# A nanobody against a Slackia antidote protein

A tryptophan in a loop near the N-terminus marks this site on the putative addiction module antidote protein from Slackia. Beside it lie helices bearing both hydrophobic and acidic side chains.

Target: MRTKFTSWDIQEYLKTEEDIADYLNAAIEENDPEFLQVALGDIARARGMMELSRQTGLSREHLYRALSKDGNPRIKTVEKILDALGVEMVFRKKSPKGKSADSVM

Starting nanobody: QVQLVESGGRLVQTGGSLRLSCAASGDTSSIKFMGWFRQAPGKEREFVAAISRSGRLTYYADSVAGRFTISRDNAKNTVALQMNSLKPEDTAIYYCAAAKKYGDISSFDYWGQGTQVTVSS

Structure prediction before any mutation:
Amino acid sequence: MRTKFTSWDIQEYLKTEEDIADYLNAAIEENDPEFLQVALGDIARARGMMELSRQTGLSREHLYRALSKDGNPRIKTVEKILDALGVEMVFRKKSPKGKSADSVM
Amino acid sequence: QVQLVESGGRLVQTGGSLRLSCAASGDTSSIKFMGWFRQAPGKEREFVAAISRSGRLTYYADSVAGRFTISRDNAKNTVALQMNSLKPEDTAIYYCAAAKKYGDISSFDYWGQGTQVTVSS
């Protein structure tokens, strides 16, 4: 509150599409559903809610609600947001447990 | 309740290296980020480095980028700061900090007592 920092603010590290994709991928890998919601919100605020609203066609109120910690956006809403952010959602095969290189022998 | 204990601070010469360690105990499963901050006499406490629970996300202040490396060992609930190419300007009390929330400096609610690093010419 009163302690002044040379602040650390994640939004300062979210400048490029690559930064955004890395942050979202890391959020998924943390295996914490709340992190994905927080990460999308952080990115949207870094980009600007008004600009994101224009690009997606969603109202600012809808975006704030969808991207809140307690939000539950439809998959179509998530895809519109991701498209506006310049990233896409891709899927890969889940790695089997116990099938590391060490388990071959 | 998270407790953080720093170690490794000492006097080193300009150009030298030093490794700080921070052990976390208590409710460590709720920690999302750990990091290092520093405070020189008469200055504001400033961010140095942070690392996510998985280790995939690392962030550095511009003043230390390329010289300092943050890492973590989840098995031991420890975070380390490897400091290379030390300068007199790096002299400060170094604090370990932990956050239970992502993406926000105000999320760092837990702090260690600090360890003194002094870099002499």
């Amino acid at each position: 509150m009163r302690t002044k920092f040379t602040s650390w603010d994640i939004q300062e590290y979210l400048k490029t599409e690559e930064d955004i994709a890395d942050y979202l991928n890391a959020a998924i890998e943390e295996n914490d559903p709340e992190f994905l919601q927080v990460a999308l919100g952080d990115i949207a605020r870094a980009r600007g809610m008004m600009e994101l609203s224009r690009q997606t066609g969603l109202s600012r109120e809808h975006l704030y609600r969808a991207l809140s910690k307690d939000g539950n956006p439809r998959i179509k809403t998530v895809e519109k947001i991701l498209d506006a952010l310049g990233v896409e959602m891709v899927f890969r095969k889940k790695s089997p447990k116990g099938k590391s290189a060490d388990s071959v022998m | 309740q998270v407790q953080l204990v720093e170690s490794g601070g000492r006097l080193v010469q300009t150009g030298g290296s030093l490794r700080l360690s921070c052990a976390a105990s208590g409710d460590t499963s709720s920690i999302k980020f750990m990091g290092w901050f520093r405070q020189a006499p008469g200055k504001e406490r400033e961010f140095v480095a942070a690392i996510s629970r998985s280790g995939r996300l690392t962030y550095y202040a511009d003043s230390v980028a390329g010289r300092f490396t943050i890492s973590r060992d989840n098995a031991k609930n420890t975070v380390a700061l490897q400091m290379n190419s030390l300068k007199p300007e790096d002299t400060a009390i170094y604090y370990c900090a932990a956050a239970k929330k992502y993406g926000d400096i105000s999320s760092f609610d837990y702090w260690g007592q600090g360890t003194q690093v002094t870099v002499s010419s």

All structures and binding outcomes here are computer predictions, not measurements. Each step mutates the incumbent, the best nanobody so far, and is judged against it. Numbering is sequential along each chain, not by an antibody scheme.

## CDR3 and CDR2 at the helical face

Is p.Tyr102Phe, in CDR3 where the tyrosine rests against the target's Asp32 and Phe35, likely to hurt the interaction?

No, predicted binding stays about the same, and the incumbent stands. Phenylalanine keeps the Phe35 contact but loses Asp32, suggesting that the hydroxyl adds little.

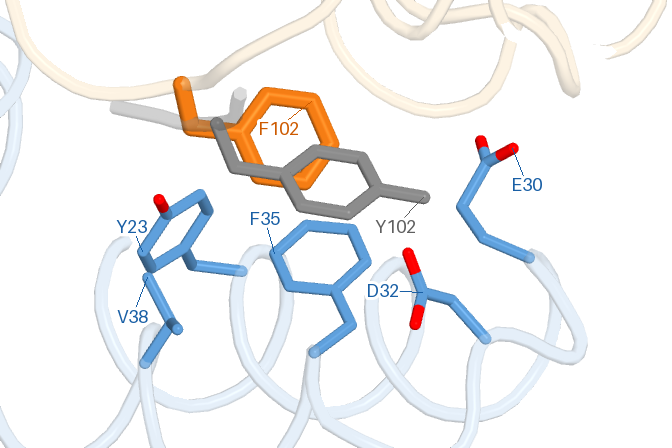
The p.Tyr102Phe mutation near the target's Asp32 and Phe35, with the old side chain gray, the new one orange and target residues blue. Here and below, any dashes link polar atoms that lie close in one sampled model; some don't hold up in repeat predictions, and the text doesn't count them.

What is the verdict on p.Leu57Ile, in CDR2 where leucine meets the target's Tyr23 and Ala26?

A predicted hindrance, so leucine stays. No reliable complex emerges, leaving the cause uncertain, though isoleucine's branch next to the backbone may fit this helix poorly.

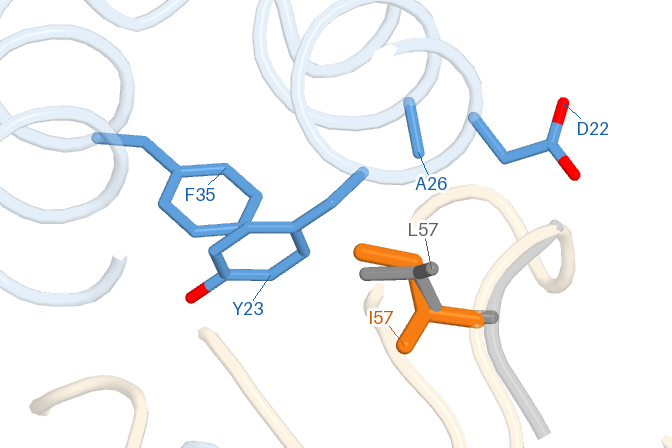
The p.Leu57Ile mutation near the target's Asp22, Tyr23 and Ala26.

After p.Tyr59Ile, replacing a CDR2 ring that lies against the target's Trp8, Ile10 and Tyr13, does the nanobody attach better?

No, it is expected to attach about as before, and the mutation is dropped. Isoleucine reaches the same residues, so this hydrophobic patch apparently does not require an aromatic partner.

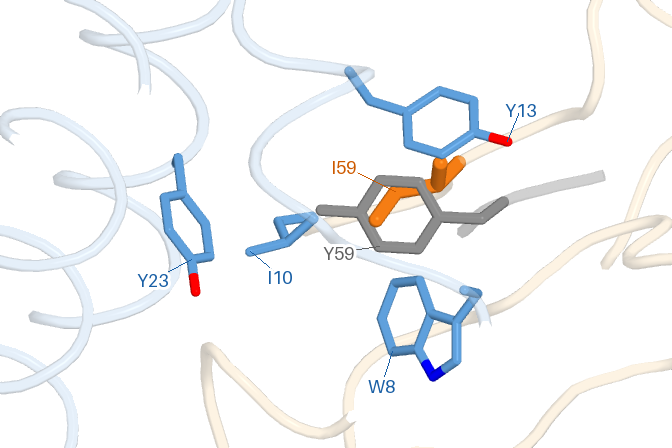
The p.Tyr59Ile mutation near the target's Trp8, Ile10 and Tyr13.

How does binding fare with p.Ser54Asp + p.Tyr59Leu + p.Asp104Gly? Beforehand, Ser54 hydrogen-bonds to the target's Glu30, Tyr59 covers the Trp8 patch, and Asp104 grazes Trp8.

Predicted binding improves, making this the incumbent. The nanobody shifts: Asp54 rests on the target's Ala26, Leu59 keeps the patch, and Gly104 forms a backbone hydrogen bond with the target's Asp42. The nanobody's Lys32 also switches its salt bridge from Asp32 to Glu30. Removing a negative charge near Asp42 may help, but no mutation can be credited alone.

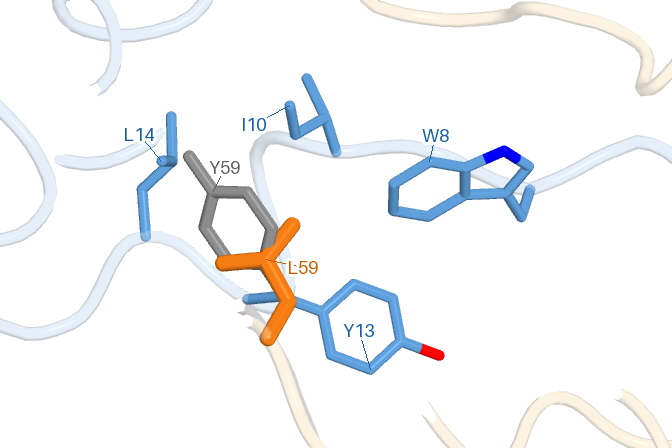
The p.Tyr59Leu mutation near the target's Trp8, Ile10 and Tyr13, with the old binder laid onto the new pose.

## Beside the target's aspartates

With Leu57 now against the target's Asp19, Asp22 and Tyr23, is p.Leu57Ile likely to hurt?

Yes, predicted binding is far worse, and the mutation is discarded. Again the model cannot place the nanobody with confidence. As the two side chains are isomers, shape probably matters here.

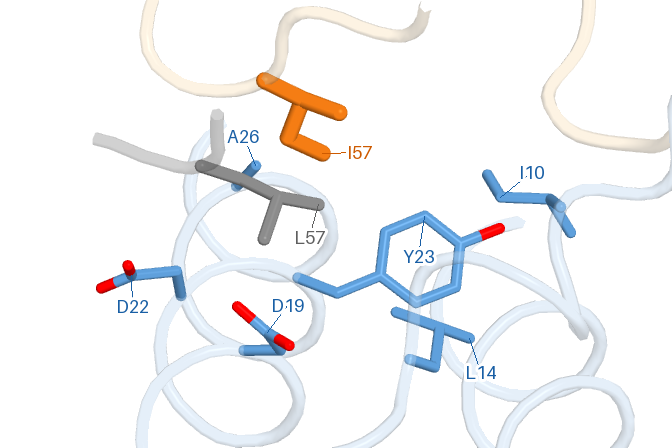
The p.Leu57Ile mutation near the target's Asp19, Asp22 and Tyr23.

Is p.Gly104Ile a help, a hindrance or neither, given the glycine's backbone bond to the target's Asp42?

A hindrance in the model, so glycine remains. There is no trustworthy pose to inspect. A bulky side chain might crowd the approach to Asp42 or restrict the bend of CDR3.

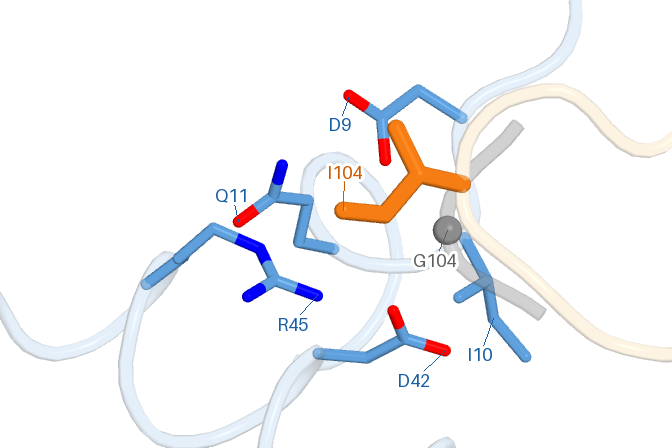
The p.Gly104Ile mutation near the target's Asp9, Asp42 and Arg45.

Does the nanobody attach better after p.Leu57Phe, at the same contact with the target's Asp19, Asp22 and Tyr23?

No, it is predicted to attach less well, and leucine is retained. The placement is again uncertain. With both a ring and an isomer faring worse, hydrophobicity alone seems insufficient.

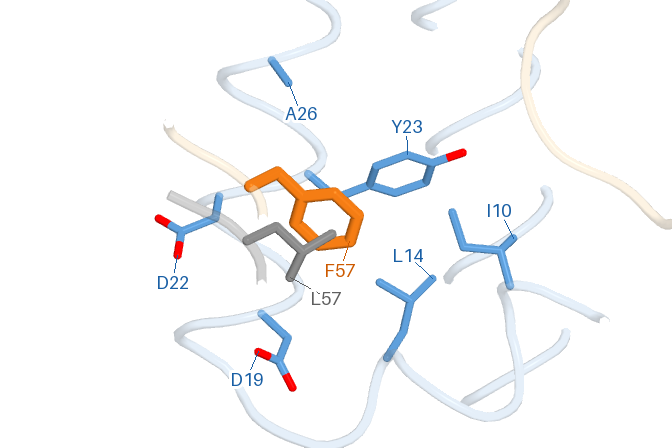
The p.Leu57Phe mutation near the target's Asp19, Asp22 and Tyr23.

## CDR3 and the hydrophobic surface

What becomes of binding with p.Tyr102Val, now that the tyrosine lies against the target's Tyr23 and Phe35?

Computed binding improves, and valine joins the incumbent. It touches the target's Ile10 and Tyr23. A compact hydrophobic group may settle here more easily than a ring, consistent with phenylalanine's earlier lack of benefit.

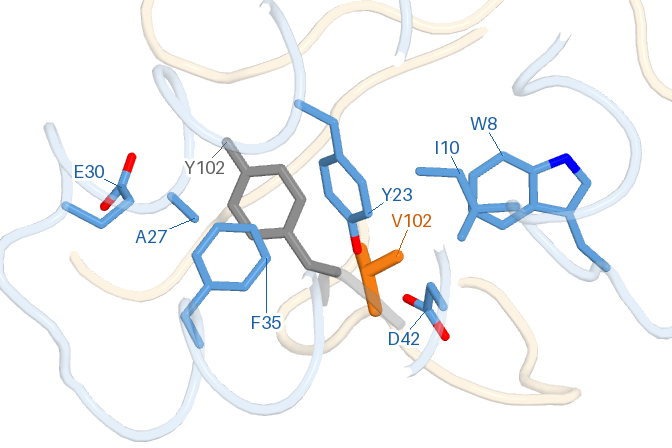
The p.Tyr102Val mutation near the target's Ile10, Tyr23 and Phe35.

Is p.Ala99Leu, at a CDR3 position with no consistent target contact, likely to hurt?

No, it is predicted to help, and it is carried forward. Leucine reaches the target's Trp8, probably filling space beside the indole ring that alanine leaves empty.

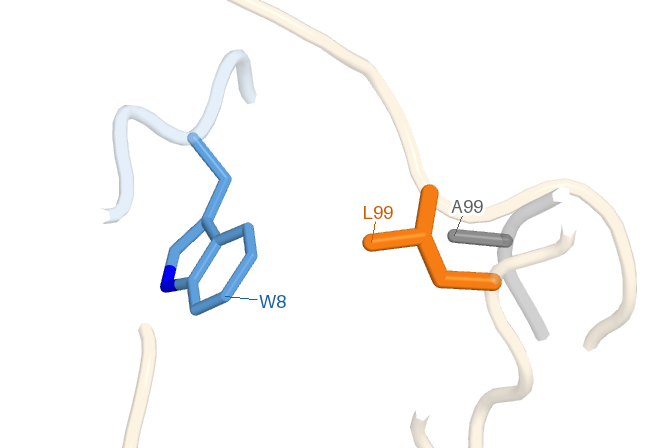
The p.Ala99Leu mutation beside the target's Trp8.

## Around the Trp8 loop and the glutamates

What is the verdict on p.Asp54Asn + p.Gly103Ala + p.Ile105Val? The old residues respectively touch the target's Ala26, skim Val38 and Asp42, and rest on Asp9.

A predicted help, giving a new incumbent. Asn54 keeps Ala26 and hydrogen-bonds to the target's Glu29, Ala103 brushes Val38, and Val105 stays on Asp9. The nanobody's Phe33 and Ala50 regain Trp8, while Val102 loses Ile10 and Tyr23. A neutral amide plausibly suits this acidic helix better than a carboxylate, although its contribution is not isolated.

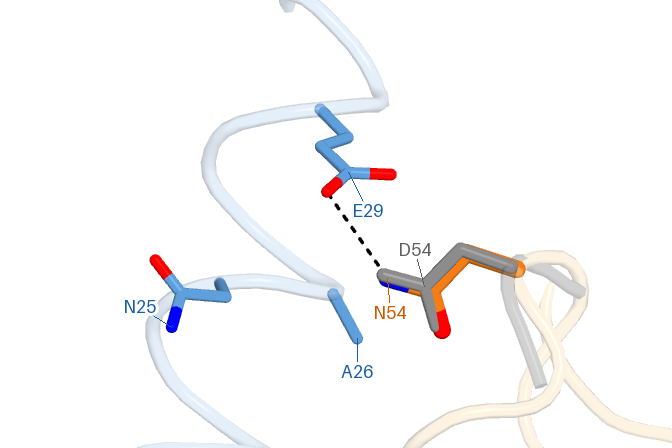
The p.Asp54Asn mutation near the target's Asn25, Ala26 and Glu29.

Does p.Val105Met, where valine leans on the target's Asp9, make the nanobody attach better?

No, modelled binding is about as before, so valine stays. Methionine extends along the target's Ser7, Trp8 and Asp9, but the nanobody's Ala50 loses Trp8. The changes may offset each other.

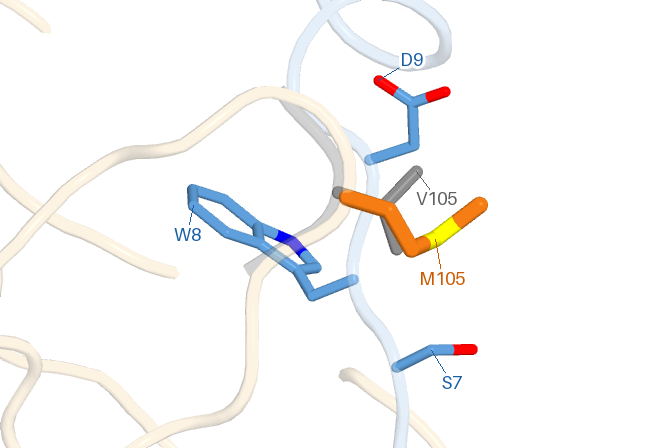
The p.Val105Met mutation near the target's Ser7, Trp8 and Asp9.

How does binding respond to p.Ala50Phe + p.Val105Leu + p.Phe108Leu, when Ala50 and Phe108 flank the target's Trp8 and Val105 touches Asp9?

Predicted binding is impaired, and the set is dropped. Phe50 touches Trp8, but Leu105 only grazes the loop, Leu108 meets the target's Thr6 instead, and the nanobody's Phe33 loses Trp8. Redistributing bulk probably disturbs the fit around the tryptophan.

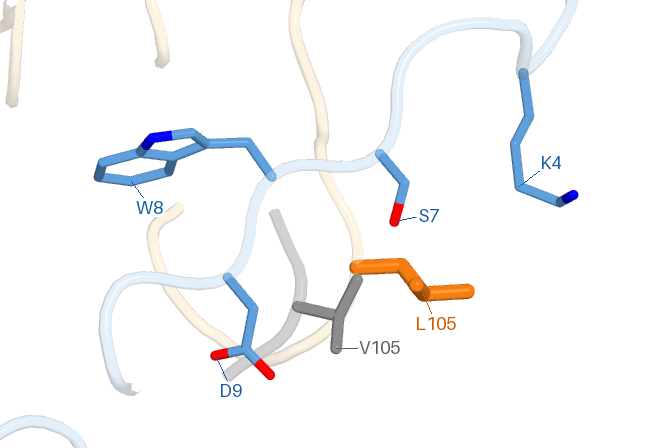
The p.Val105Leu mutation near the target's Ser7, Trp8 and Asp9.

Is p.Phe33Leu + p.Ala50Gly + p.Ser107Asn likely to hurt? In CDR1, Phe33 spans the target's Trp8, Ile10 and Tyr23; Ala50 touches Trp8, and Ser107 skims Thr6 and Ser7.

Yes, the model expects weaker binding, and the incumbent holds. Leu33 keeps only Trp8, Gly50 has no steady partner, and Asn107 reaches the target's Phe5. The smaller residues at 33 and 50 may leave the hydrophobic surface less well covered.

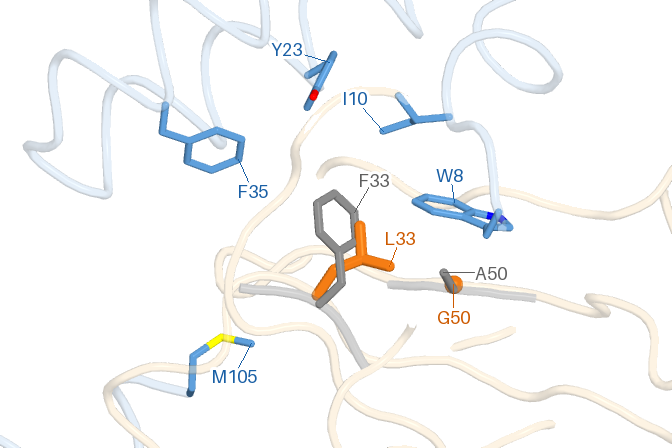
The p.Phe33Leu + p.Ala50Gly mutations near the target's Trp8, Ile10 and Tyr23.

## CDR2 along the acidic helix

Is p.Arg53Glu + p.Leu57Asn + p.Thr58Ser a help, a hindrance or neither? Arg53 forms a salt bridge with the target's Glu30, Leu57 sits on Asp19, Asp22 and Tyr23, and Thr58 brushes Asp19.

A large predicted hindrance, so none is kept. Glu53 puts a negative charge beside Glu30, Asn57 moves to the target's Ala26 and Glu29, and Ser58 loses steady contact. The nanobody shifts, taking its Phe33 off Trp8 and Ile10. Repulsion and the loss of leucine could both contribute.

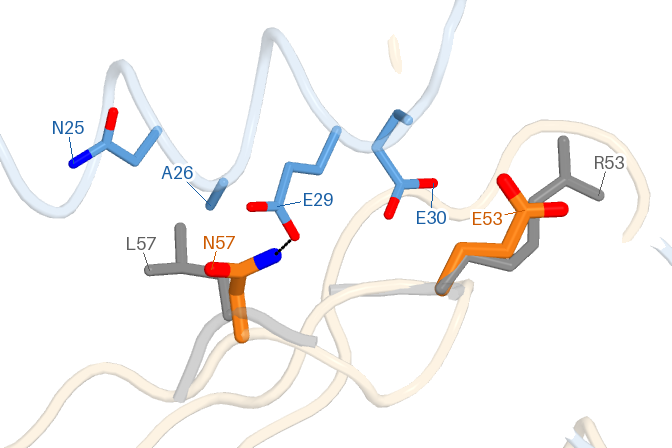
The p.Leu57Asn + p.Arg53Glu mutations near the target's Ala26, Glu29 and Glu30, with the old binder laid onto the new pose.

Does attachment improve after p.Asn54Ser + p.Leu59Tyr + p.Val102Tyr, which restores starting residues? At present Asn54 bonds to the target's Glu29, Leu59 covers the Trp8 patch, and Val102 touches Phe35.

No, predicted attachment is far weaker, and the incumbent stays. Ser54 bonds to the target's Glu30, Tyr59 keeps the patch, and Tyr102 meets Val38. The nanobody's Lys32 loses its packing against Glu30 and Phe35, and Phe33 loses Ile10. The result fits the earlier preference for valine at 102, without establishing the cause.

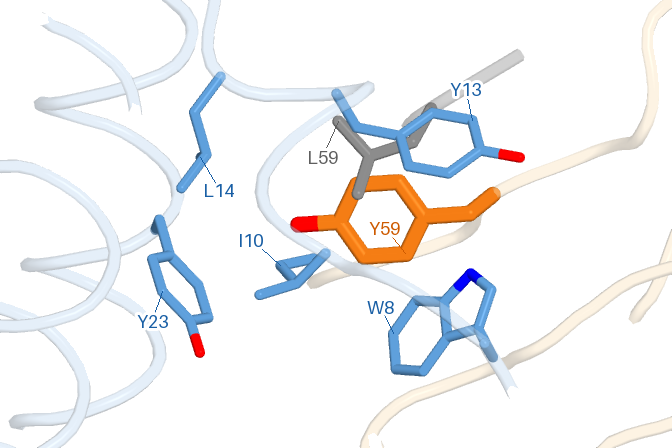
The p.Leu59Tyr mutation near the target's Trp8, Ile10 and Tyr13.

What happens to binding with p.Asn54Phe + p.Arg56Ile + p.Val105Trp, where Asn54 bonds to the target's Glu29, Arg56 grazes Asp22 and Val105 touches Asp9?

Computed binding is impaired, and the set is discarded. Phe54 touches Glu29 without a hydrogen bond, Ile56 lies along the target's Asp22, Asn25, Ala26 and Glu29, and Trp105 stays on Asp9. Hydrophobic groups are probably poor partners for these carboxylates, despite the broader contact.

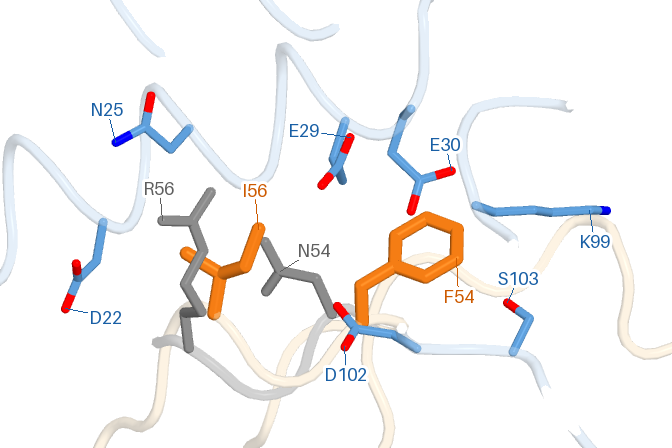
The p.Arg56Ile + p.Asn54Phe mutations near the target's Asp22, Asn25 and Glu29.

## The whole interface

The best design carries p.Ser54Asn + p.Tyr59Leu + p.Ala99Leu + p.Tyr102Val + p.Gly103Ala + p.Asp104Gly + p.Ile105Val. It is predicted to bind far better than the starting nanobody, with moderate confidence in the modelled interface.

Final nanobody: QVQLVESGGRLVQTGGSLRLSCAASGDTSSIKFMGWFRQAPGKEREFVAAISRNGRLTLYADSVAGRFTISRDNAKNTVALQMNSLKPEDTAIYYCAALKKVAGVSSFDYWGQGTQVTVSS

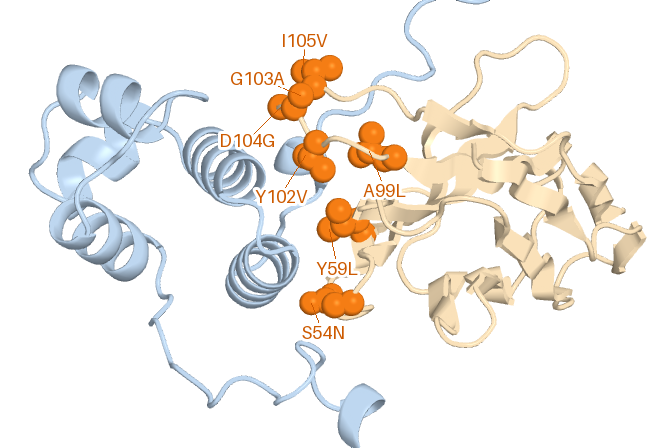
The final complex, with the target pale blue, the binder pale orange and side chains that differ from the start as orange spheres.

What does this target want from a binder?

The predictions favor a hydrophobic enclosure for its Trp8, supplied by the nanobody's Phe33, Phe47, Ala50, Leu59, Leu99 and Phe108, with a backbone hydrogen bond from Ser106. Single mutations support leucine at 57 and 99, valine at 102 and glycine at 104. Positions 59 and 105 appear more tolerant.

Around that core, they favor positive or neutral polar partners for the target's acids: Lys32 for Asp32, Arg53 for Glu30 and Asn54 for Glu29, though none is tested alone. They disfavor isoleucine or phenylalanine at 57 and isoleucine at 104. Combined mutations also caution against thinning the packing around Trp8, or facing the acidic helix with added negative charge or with hydrophobic groups at 54 and 56.